The target is BgtE-20066, a protein from the wheat powdery mildew fungus Blumeria graminis f. sp. tritici.

Target sequence, which may cover only one domain: MKINSHALIVQLLIYAETIYAVRPYLCPNDYTVTPERIEEALKIRWDYFFAQDVIEDGVLYRRFPIKYFANDYGSPRMNIYSVVTDEQRNILRVEYNVRQDFYECKEI

The starting design, a 67-residue minibinder: DYSLEELKEFARNIYGKIDKSQEAIRSSGISEEKKKEYLRILKRYKEDLKEAFGSMPEAQEVYDSIQ

Computed backbone of the complex, before any changes:
Amino acid sequence: MKINSHALIVQLLIYAETIYAVRPYLCPNDYTVTPERIEEALKIRWDYFFAQDVIEDGVLYRRFPIKYFANDYGSPRMNIYSVVTDEQRNILRVEYNVRQDFYECKEI
Amino acid sequence: DYSLEELKEFARNIYGKIDKSQEAIRSSGISEEKKKEYLRILKRYKEDLKEAFGSMPEAQEVYDSIQ
């Protein structure tokens, strides 16, 4: 059997792509943020959608809204689900907030 | 912590921002394929807002106002 370096390189690139695929996230309120929703939030150019600049320890990150959800578990509230990325759109975290209270979601 | 009136104003403001973004996309110079995709995504954000408020009977006025 003959294995050439091009076939090996292609196989490694395919494998690397599957390793870096967007994962789903489970939030503390039992909502699951799907990879599809995260990918869609990241497709829209910054200047067409209202993403926020987030500065943490002097580093610029961006928060992209994914979904707005209202519920009334005892009182009306608005949950805003977001993905936070670096400037190259590498995902740092997925979170949701109710006003100024932020809750980080867990990658699954 | 939110009053119903605060939620109504919040929903109207978000809906208005989505509308402005859709208008900017329609008038932009980007490809028609990208316009179609971006407008579909933003339409889903509007549907999410309507669905969220449509599940709250006391919030029917909010749901109606963002039609």

The site on the target includes a helix bearing the charged Glu36, Arg37, Glu40 and Lys43, followed by a loop with Ile44, Arg45 and the aromatic Tyr48, Phe49 and Phe50. It continues across strands that carry Pro65 through Asp72 and Pro76 through Ile80, and reaches Arg99. All structures and effects described here come from a predictive model, so real binding may differ. Each candidate is built from the working design, meaning the best so far, and is compared with it.

## Candidate 1

In the binder's second helix, Ile41 rests against target Glu40 and Ile44, while Asp48 forms salt bridges with target Arg37 and Lys67. What does I41F/D48A do?

Prediction: The candidate is far less likely to bind, by the model, which finds no reliable placement for it. Lost charge pairing or crowding by the phenyl ring could be responsible.

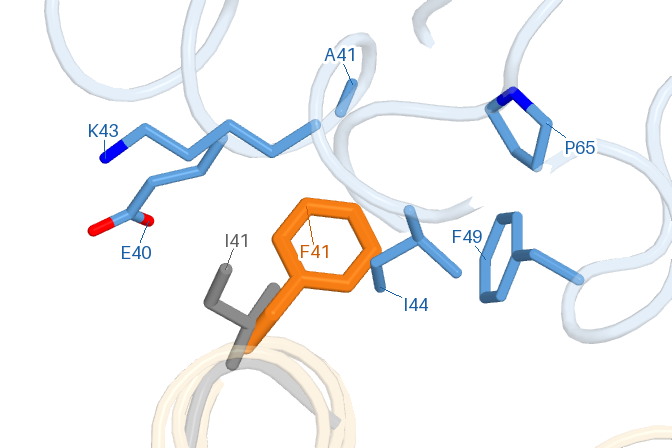
I41F is overlaid on the earlier pose near target Glu40 and Ile44, with the old side chain gray, the new one orange and target residues blue. Throughout, dashed lines are the polar contacts of just the one model drawn; the text counts only contacts that most of the models share.

## Candidate 2

Binder Ser21 hydrogen-bonds to the backbone of target Tyr48, and binder Ala52 touches target Phe69 and Ala70. How does S21Q/A52T compare?

Prediction: Predicted affinity is about the same, and the starting design stays. Gln21 bonds to the target backbone at Arg45 instead, while Thr52 keeps alanine's neighbors and adds a bond to the backbone of target Tyr68. An extra hydrogen bond need not bring a net gain.

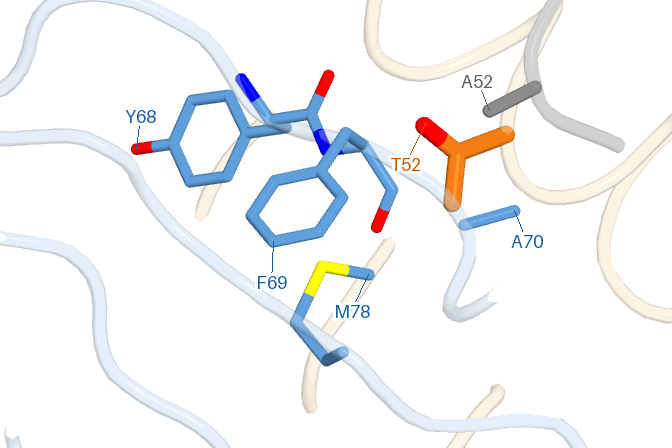
A52T is shown with target Tyr68, Phe69, Ala70 and Met78.

## Candidate 3

What happens when A52S alone replaces the binder alanine lying against target Phe69 and Ala70?

Prediction: Predicted affinity is much higher, and this becomes the working design. Ser52 keeps both contacts and hydrogen-bonds to the backbone of target Ala70. Binder Leu7 also reaches that alanine, and binder Leu49 shifts from target Tyr68 to Met78. A small hydroxyl probably satisfies the strand's backbone without crowding it.

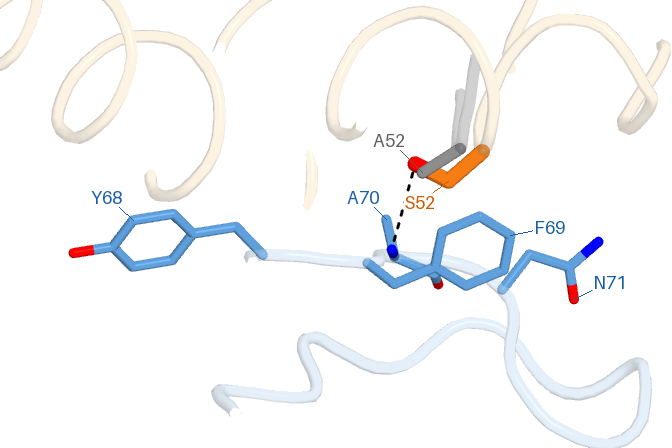
A52S is shown beside target Phe69, Ala70 and Asn71.

## Candidate 4

Binder Asp48 now pairs with target Arg37 and leans on target Lys67. How does D48N fare?

Prediction: This is a far poorer predicted binder, with no dependable bound arrangement. Asparagine is close to aspartate in size but neutral, which suggests that negative charge matters beside these two basic residues.

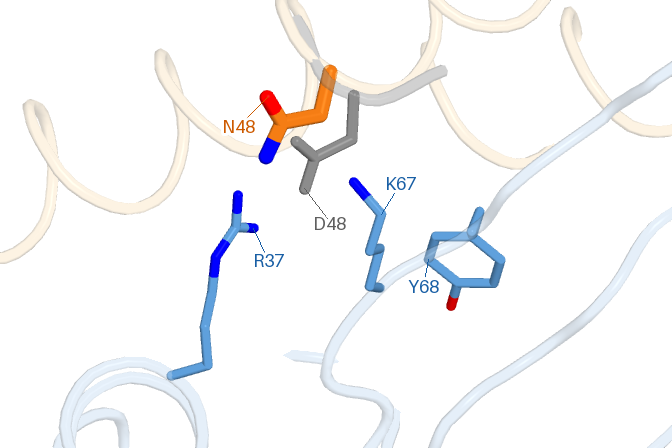
D48N is shown with target Arg37, Lys67 and Tyr68.

## Candidate 5

Binder Ser52 touches target Phe69 and Ala70, bonding to the latter's backbone. What follows from S52N?

Prediction: The change is computed to be unfavorable. Asn52 touches only target Phe69, and the contacts that binder Leu7 and Leu49 gained with serine disappear. The larger amide seems unable to reproduce serine's fit against the backbone.

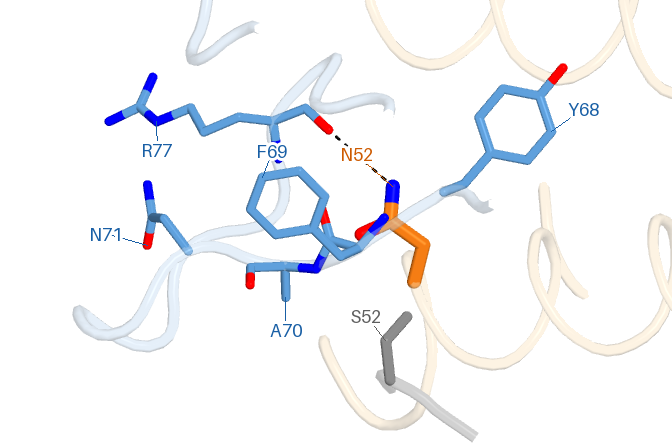
S52N appears alongside target Phe69, Ala70 and Asn71.

## Candidate 6

Leu7, in the binder's first helix, sits against target Ala70, Pro76, Arg77 and Met78. Binder Ile41 meets target Glu40, Lys43 and Ile44. What is the effect of L7Y/I41Q?

Prediction: Predicted affinity is much lower, and the model cannot settle on a complex. Tyrosine may be too large, or glutamine too polar to cover target Ile44, but the pair does not separate these effects.

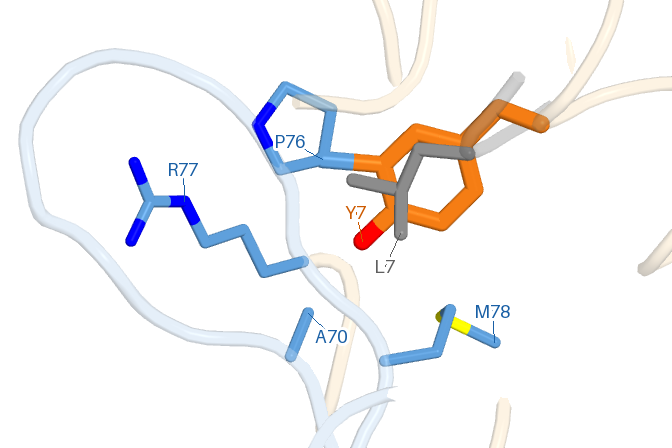
L7Y is shown among target Ala70, Pro76, Arg77 and Met78.

## Candidate 7

Binder Glu6 makes a salt bridge with target Arg99, and binder Leu49 contacts target Met78. How does the design respond to E6A/L49F?

Prediction: It is less likely to bind, by the model. Ala6 gives up the salt bridge and only grazes target Met78. Phe49 spreads over target Tyr68, Phe69 and Ala70, while binder Tyr2 and Leu7 lose some packing. The ring's new contacts apparently do not repay the losses near the binder's N-terminus.

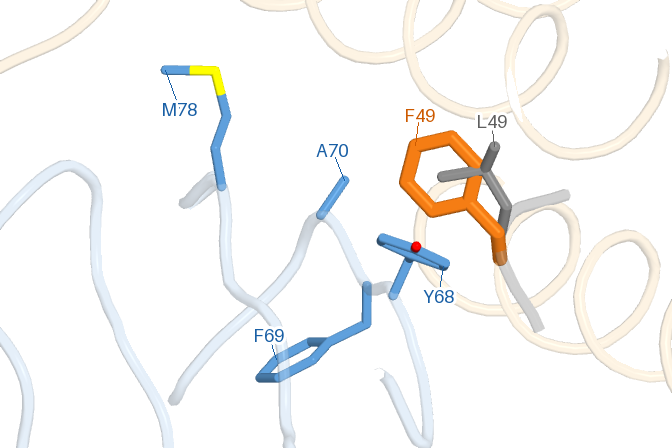
L49F is shown with target Tyr68, Phe69, Ala70 and Met78.

## Candidate 8

D48G removes the binder side chain that pairs with target Arg37 and lies along target Lys67. What is expected?

Prediction: The change is computed to be strongly unfavorable, leaving no trustworthy pose. Glycine can destabilize a helix, but the loss of charge, shared with alanine and asparagine here, is the simpler explanation.

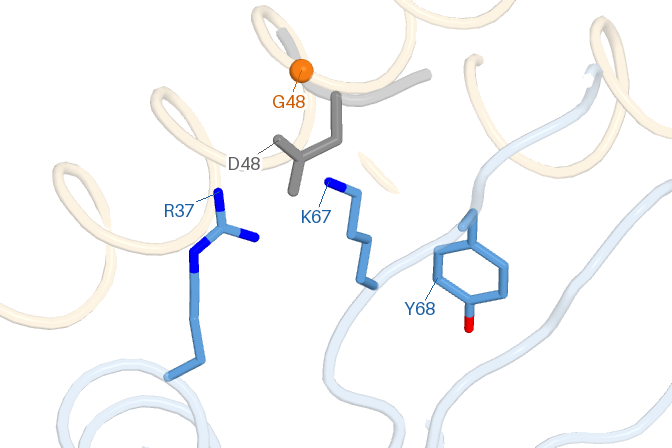
D48G is overlaid on the earlier pose near target Arg37 and Lys67.

## Candidate 9

Binder Leu42 nestles against Ile44 and Phe49 in the target's loop. What does L42M bring?

Prediction: The result is a much poorer predicted binder. Met42 keeps target Ile44 but trades Phe49 for Phe50, and binder Ser21 and Ser28 both lose hold of target Tyr48. Although still hydrophobic, the longer, unbranched side chain may alter how this loop sits against the binder.

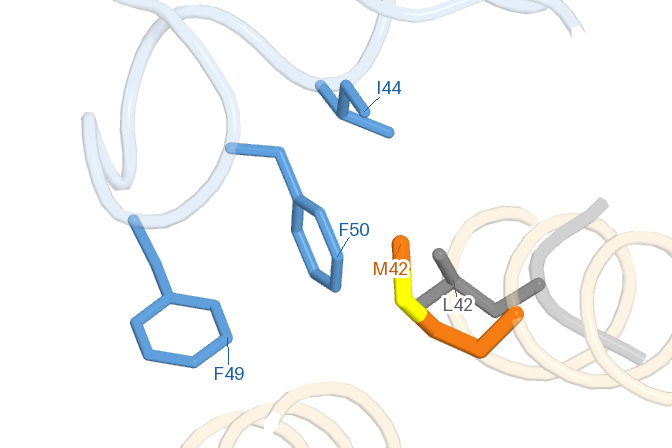
L42M is shown beside target Ile44, Phe49 and Phe50.

## Candidate 10

Binder Tyr45 contacts target Phe49, Pro65, Ile66 and Tyr68 and hydrogen-bonds to the proline's backbone. Binder Phe53 touches target Ala70. How does Y45R/F53V turn out?

Prediction: Binding is far less likely, by the model, and no convincing complex emerges. Arginine puts a charge into a largely nonpolar patch, and valine shortens the reach toward target Ala70. Either could contribute.

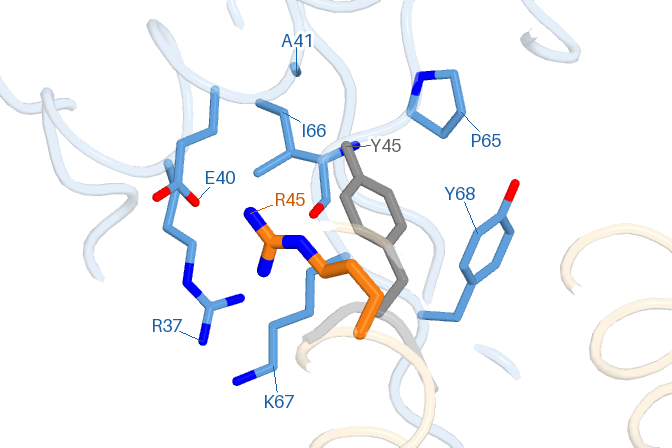
Y45R is overlaid on the earlier pose near target Pro65, Ile66 and Tyr68.

## Candidate 11

Binder Tyr2 and Leu7 both touch target Pro76, Arg77 and Met78. The tyrosine also reaches target Arg99, and the leucine target Ala70. Where does Y2M/L7F lead?

Prediction: Predicted affinity is lower. Phe7 retains leucine's partners, whereas Met2 makes only a backbone-to-backbone hydrogen bond with target Pro76. Losing the tyrosine's broad packing is a plausible cause, though neither change is tested alone.

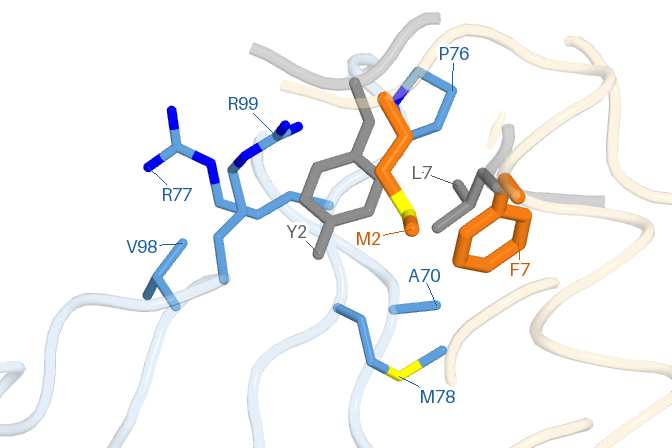
Y2M/L7F is shown with target Ala70, Pro76, Arg77, Met78 and Arg99.

## Candidate 12

S52T adds a methyl group to the binder serine that touches target Phe69 and bonds to the backbone of target Ala70. What results?

Prediction: The candidate is a poorer predicted binder. Thr52 touches both residues but lacks the hydrogen bond, and binder Leu7 loses target Ala70 and Arg77. Threonine also misses this particular bond in candidate 2, so its branching probably hinders the geometry that serine achieves.

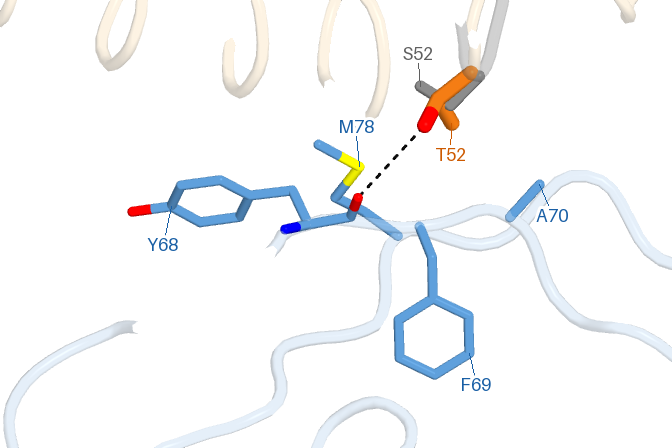
S52T is shown near target Phe69 and Ala70, with the old binder overlaid on the new pose.

## Candidate 13

Binder Ser21 bonds to the backbone of target Tyr48, while binder Ile41 covers target Glu40, Lys43 and Ile44. What comes of S21F/I41N?

Prediction: The pair is computed to be highly unfavorable. Phe21 meets target Trp46, Phe49 and Phe50, but binder Ile25, Ser28 and Ile30 all lose target Tyr48. Asn41 keeps only target Glu40. The ring may displace the aromatic loop, while asparagine gives up nonpolar packing.

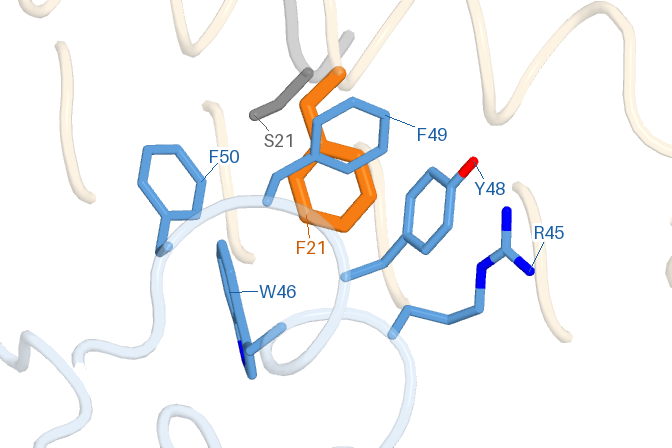
S21F appears among target Trp46, Tyr48, Phe49 and Phe50.

## Candidate 14

Binder Tyr38 lies on target Lys43 and Ile44, bonding to the lysine's backbone. Binder Tyr45 bonds to the backbone of target Pro65 amid target Phe49, Ile66 and Tyr68. How does Y38E/Y45L compare?

Prediction: This is a better predicted binder, and both changes enter the working design. Glu38 still touches target Ile44, and Leu45 settles against target Phe50, Lys67 and Tyr68. Two backbone bonds disappear, so the contacts do not readily explain the gain. Glutamate may suit the nearby basic residues, while leucine preserves nonpolar packing.

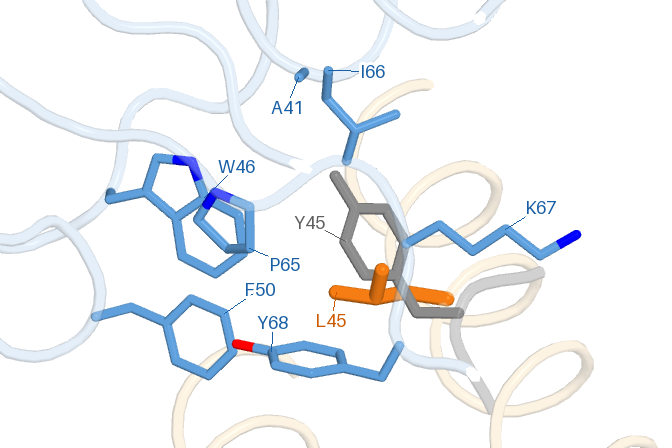
Y45L is shown with target Phe50, Pro65, Lys67 and Tyr68.

## Candidate 15

Binder Glu38 touches target Ile44. Binder Arg44 forms salt bridges with target Glu36 and Glu40 while lying against the like-charged target Arg37. What does E38A/R44N do?

Prediction: Predicted affinity is far lower. Neither new residue keeps a lasting contact with the target, although binder Asp48 regains its salt bridge to target Lys67. Leaving the target's two glutamates without their arginine partner is a likely cost, and losing binder Glu38 may add to it.

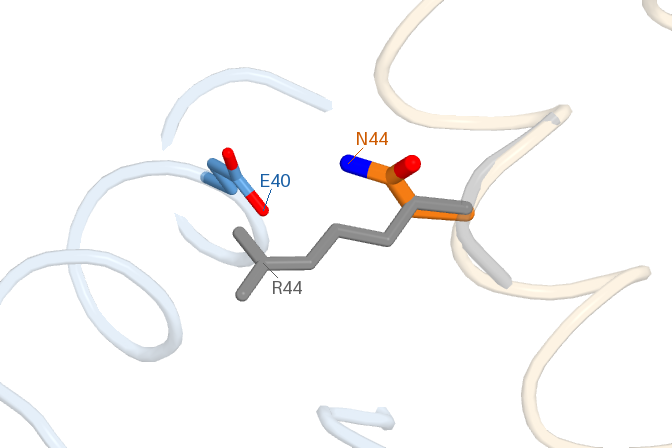
R44N is shown near target Glu40, with the old binder overlaid on the new pose.

## Candidate 16

Ile30, in the loop between the binder's helices, rests on target Arg45. Binder Leu45 contacts target Phe50, Lys67 and Tyr68. How does I30D/L45Y fare?

Prediction: The candidate is more likely to bind, by the model, and both changes are kept. Asp30 forms a salt bridge with target Arg45. The restored Tyr45 bonds to the backbone of target Pro65 and fits against target Ile66 and Tyr68. Binder Asp1 and Ser21 gain hydrogen bonds to target Ser75 and Tyr48, respectively. Charge pairing and the recovered backbone bond may both help.

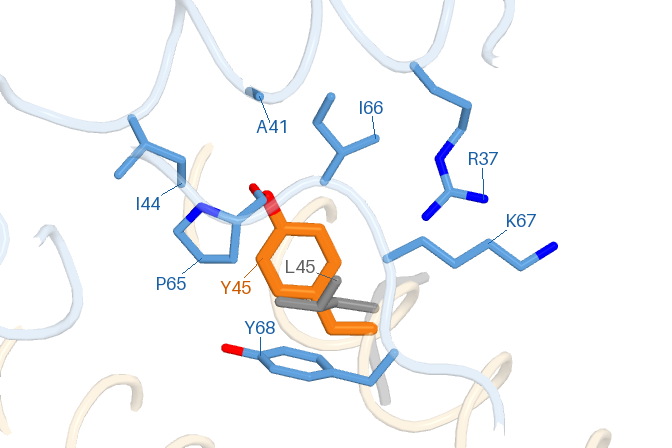
L45Y is shown beside target Pro65, Ile66 and Tyr68.

## The resulting design

Candidate 16 is the best overall, a far better predicted binder than the starting design, with a confidently modelled interface. It carries I30D/Y38E/A52S, with position 45 back to its original tyrosine.

Final sequence: DYSLEELKEFARNIYGKIDKSQEAIRSSGDSEEKKKEELRILKRYKEDLKESFGSMPEAQEVYDSIQ

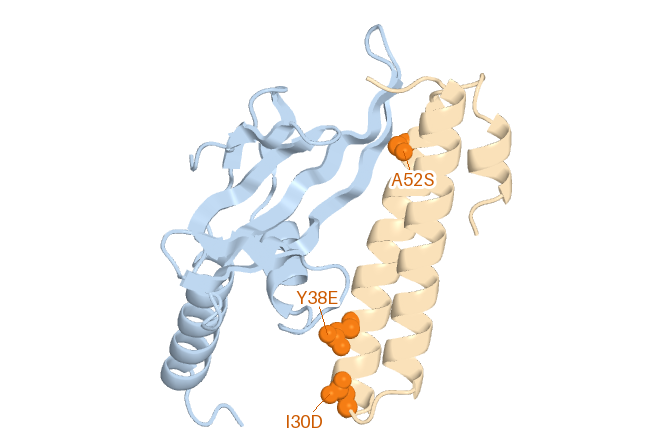
The whole final complex shows the target in pale blue and the binder in pale orange, with side chains that differ from the start as orange spheres.

## What this target wants

The predictions favor serine at binder position 52, where a small hydroxyl can reach the backbone of target Ala70, and aspartate at 48, facing target Arg37 and Lys67. They also favor leucine over methionine at 42, beside target Ile44. Single changes support all three preferences.

Evidence from paired changes is less direct. It favors complementary charges, with binder Asp30 and Glu38 beside target Arg45, binder Arg44 opposite target Glu36 and Glu40, and binder Glu6 near target Arg99. It also favors packing binder Ile41 against target Ile44, and binder Tyr2 and Leu7 along target Pro76 to Met78. Binder position 45 accepts tyrosine or leucine, with tyrosine adding a backbone bond.

The predictions argue against neutralizing binder position 48 or enlarging Ser52. More tentatively, they discourage a polar or aromatic residue at 41, arginine at 45 and a bulky ring at 21, where new aromatic contacts come with lost packing on target Tyr48.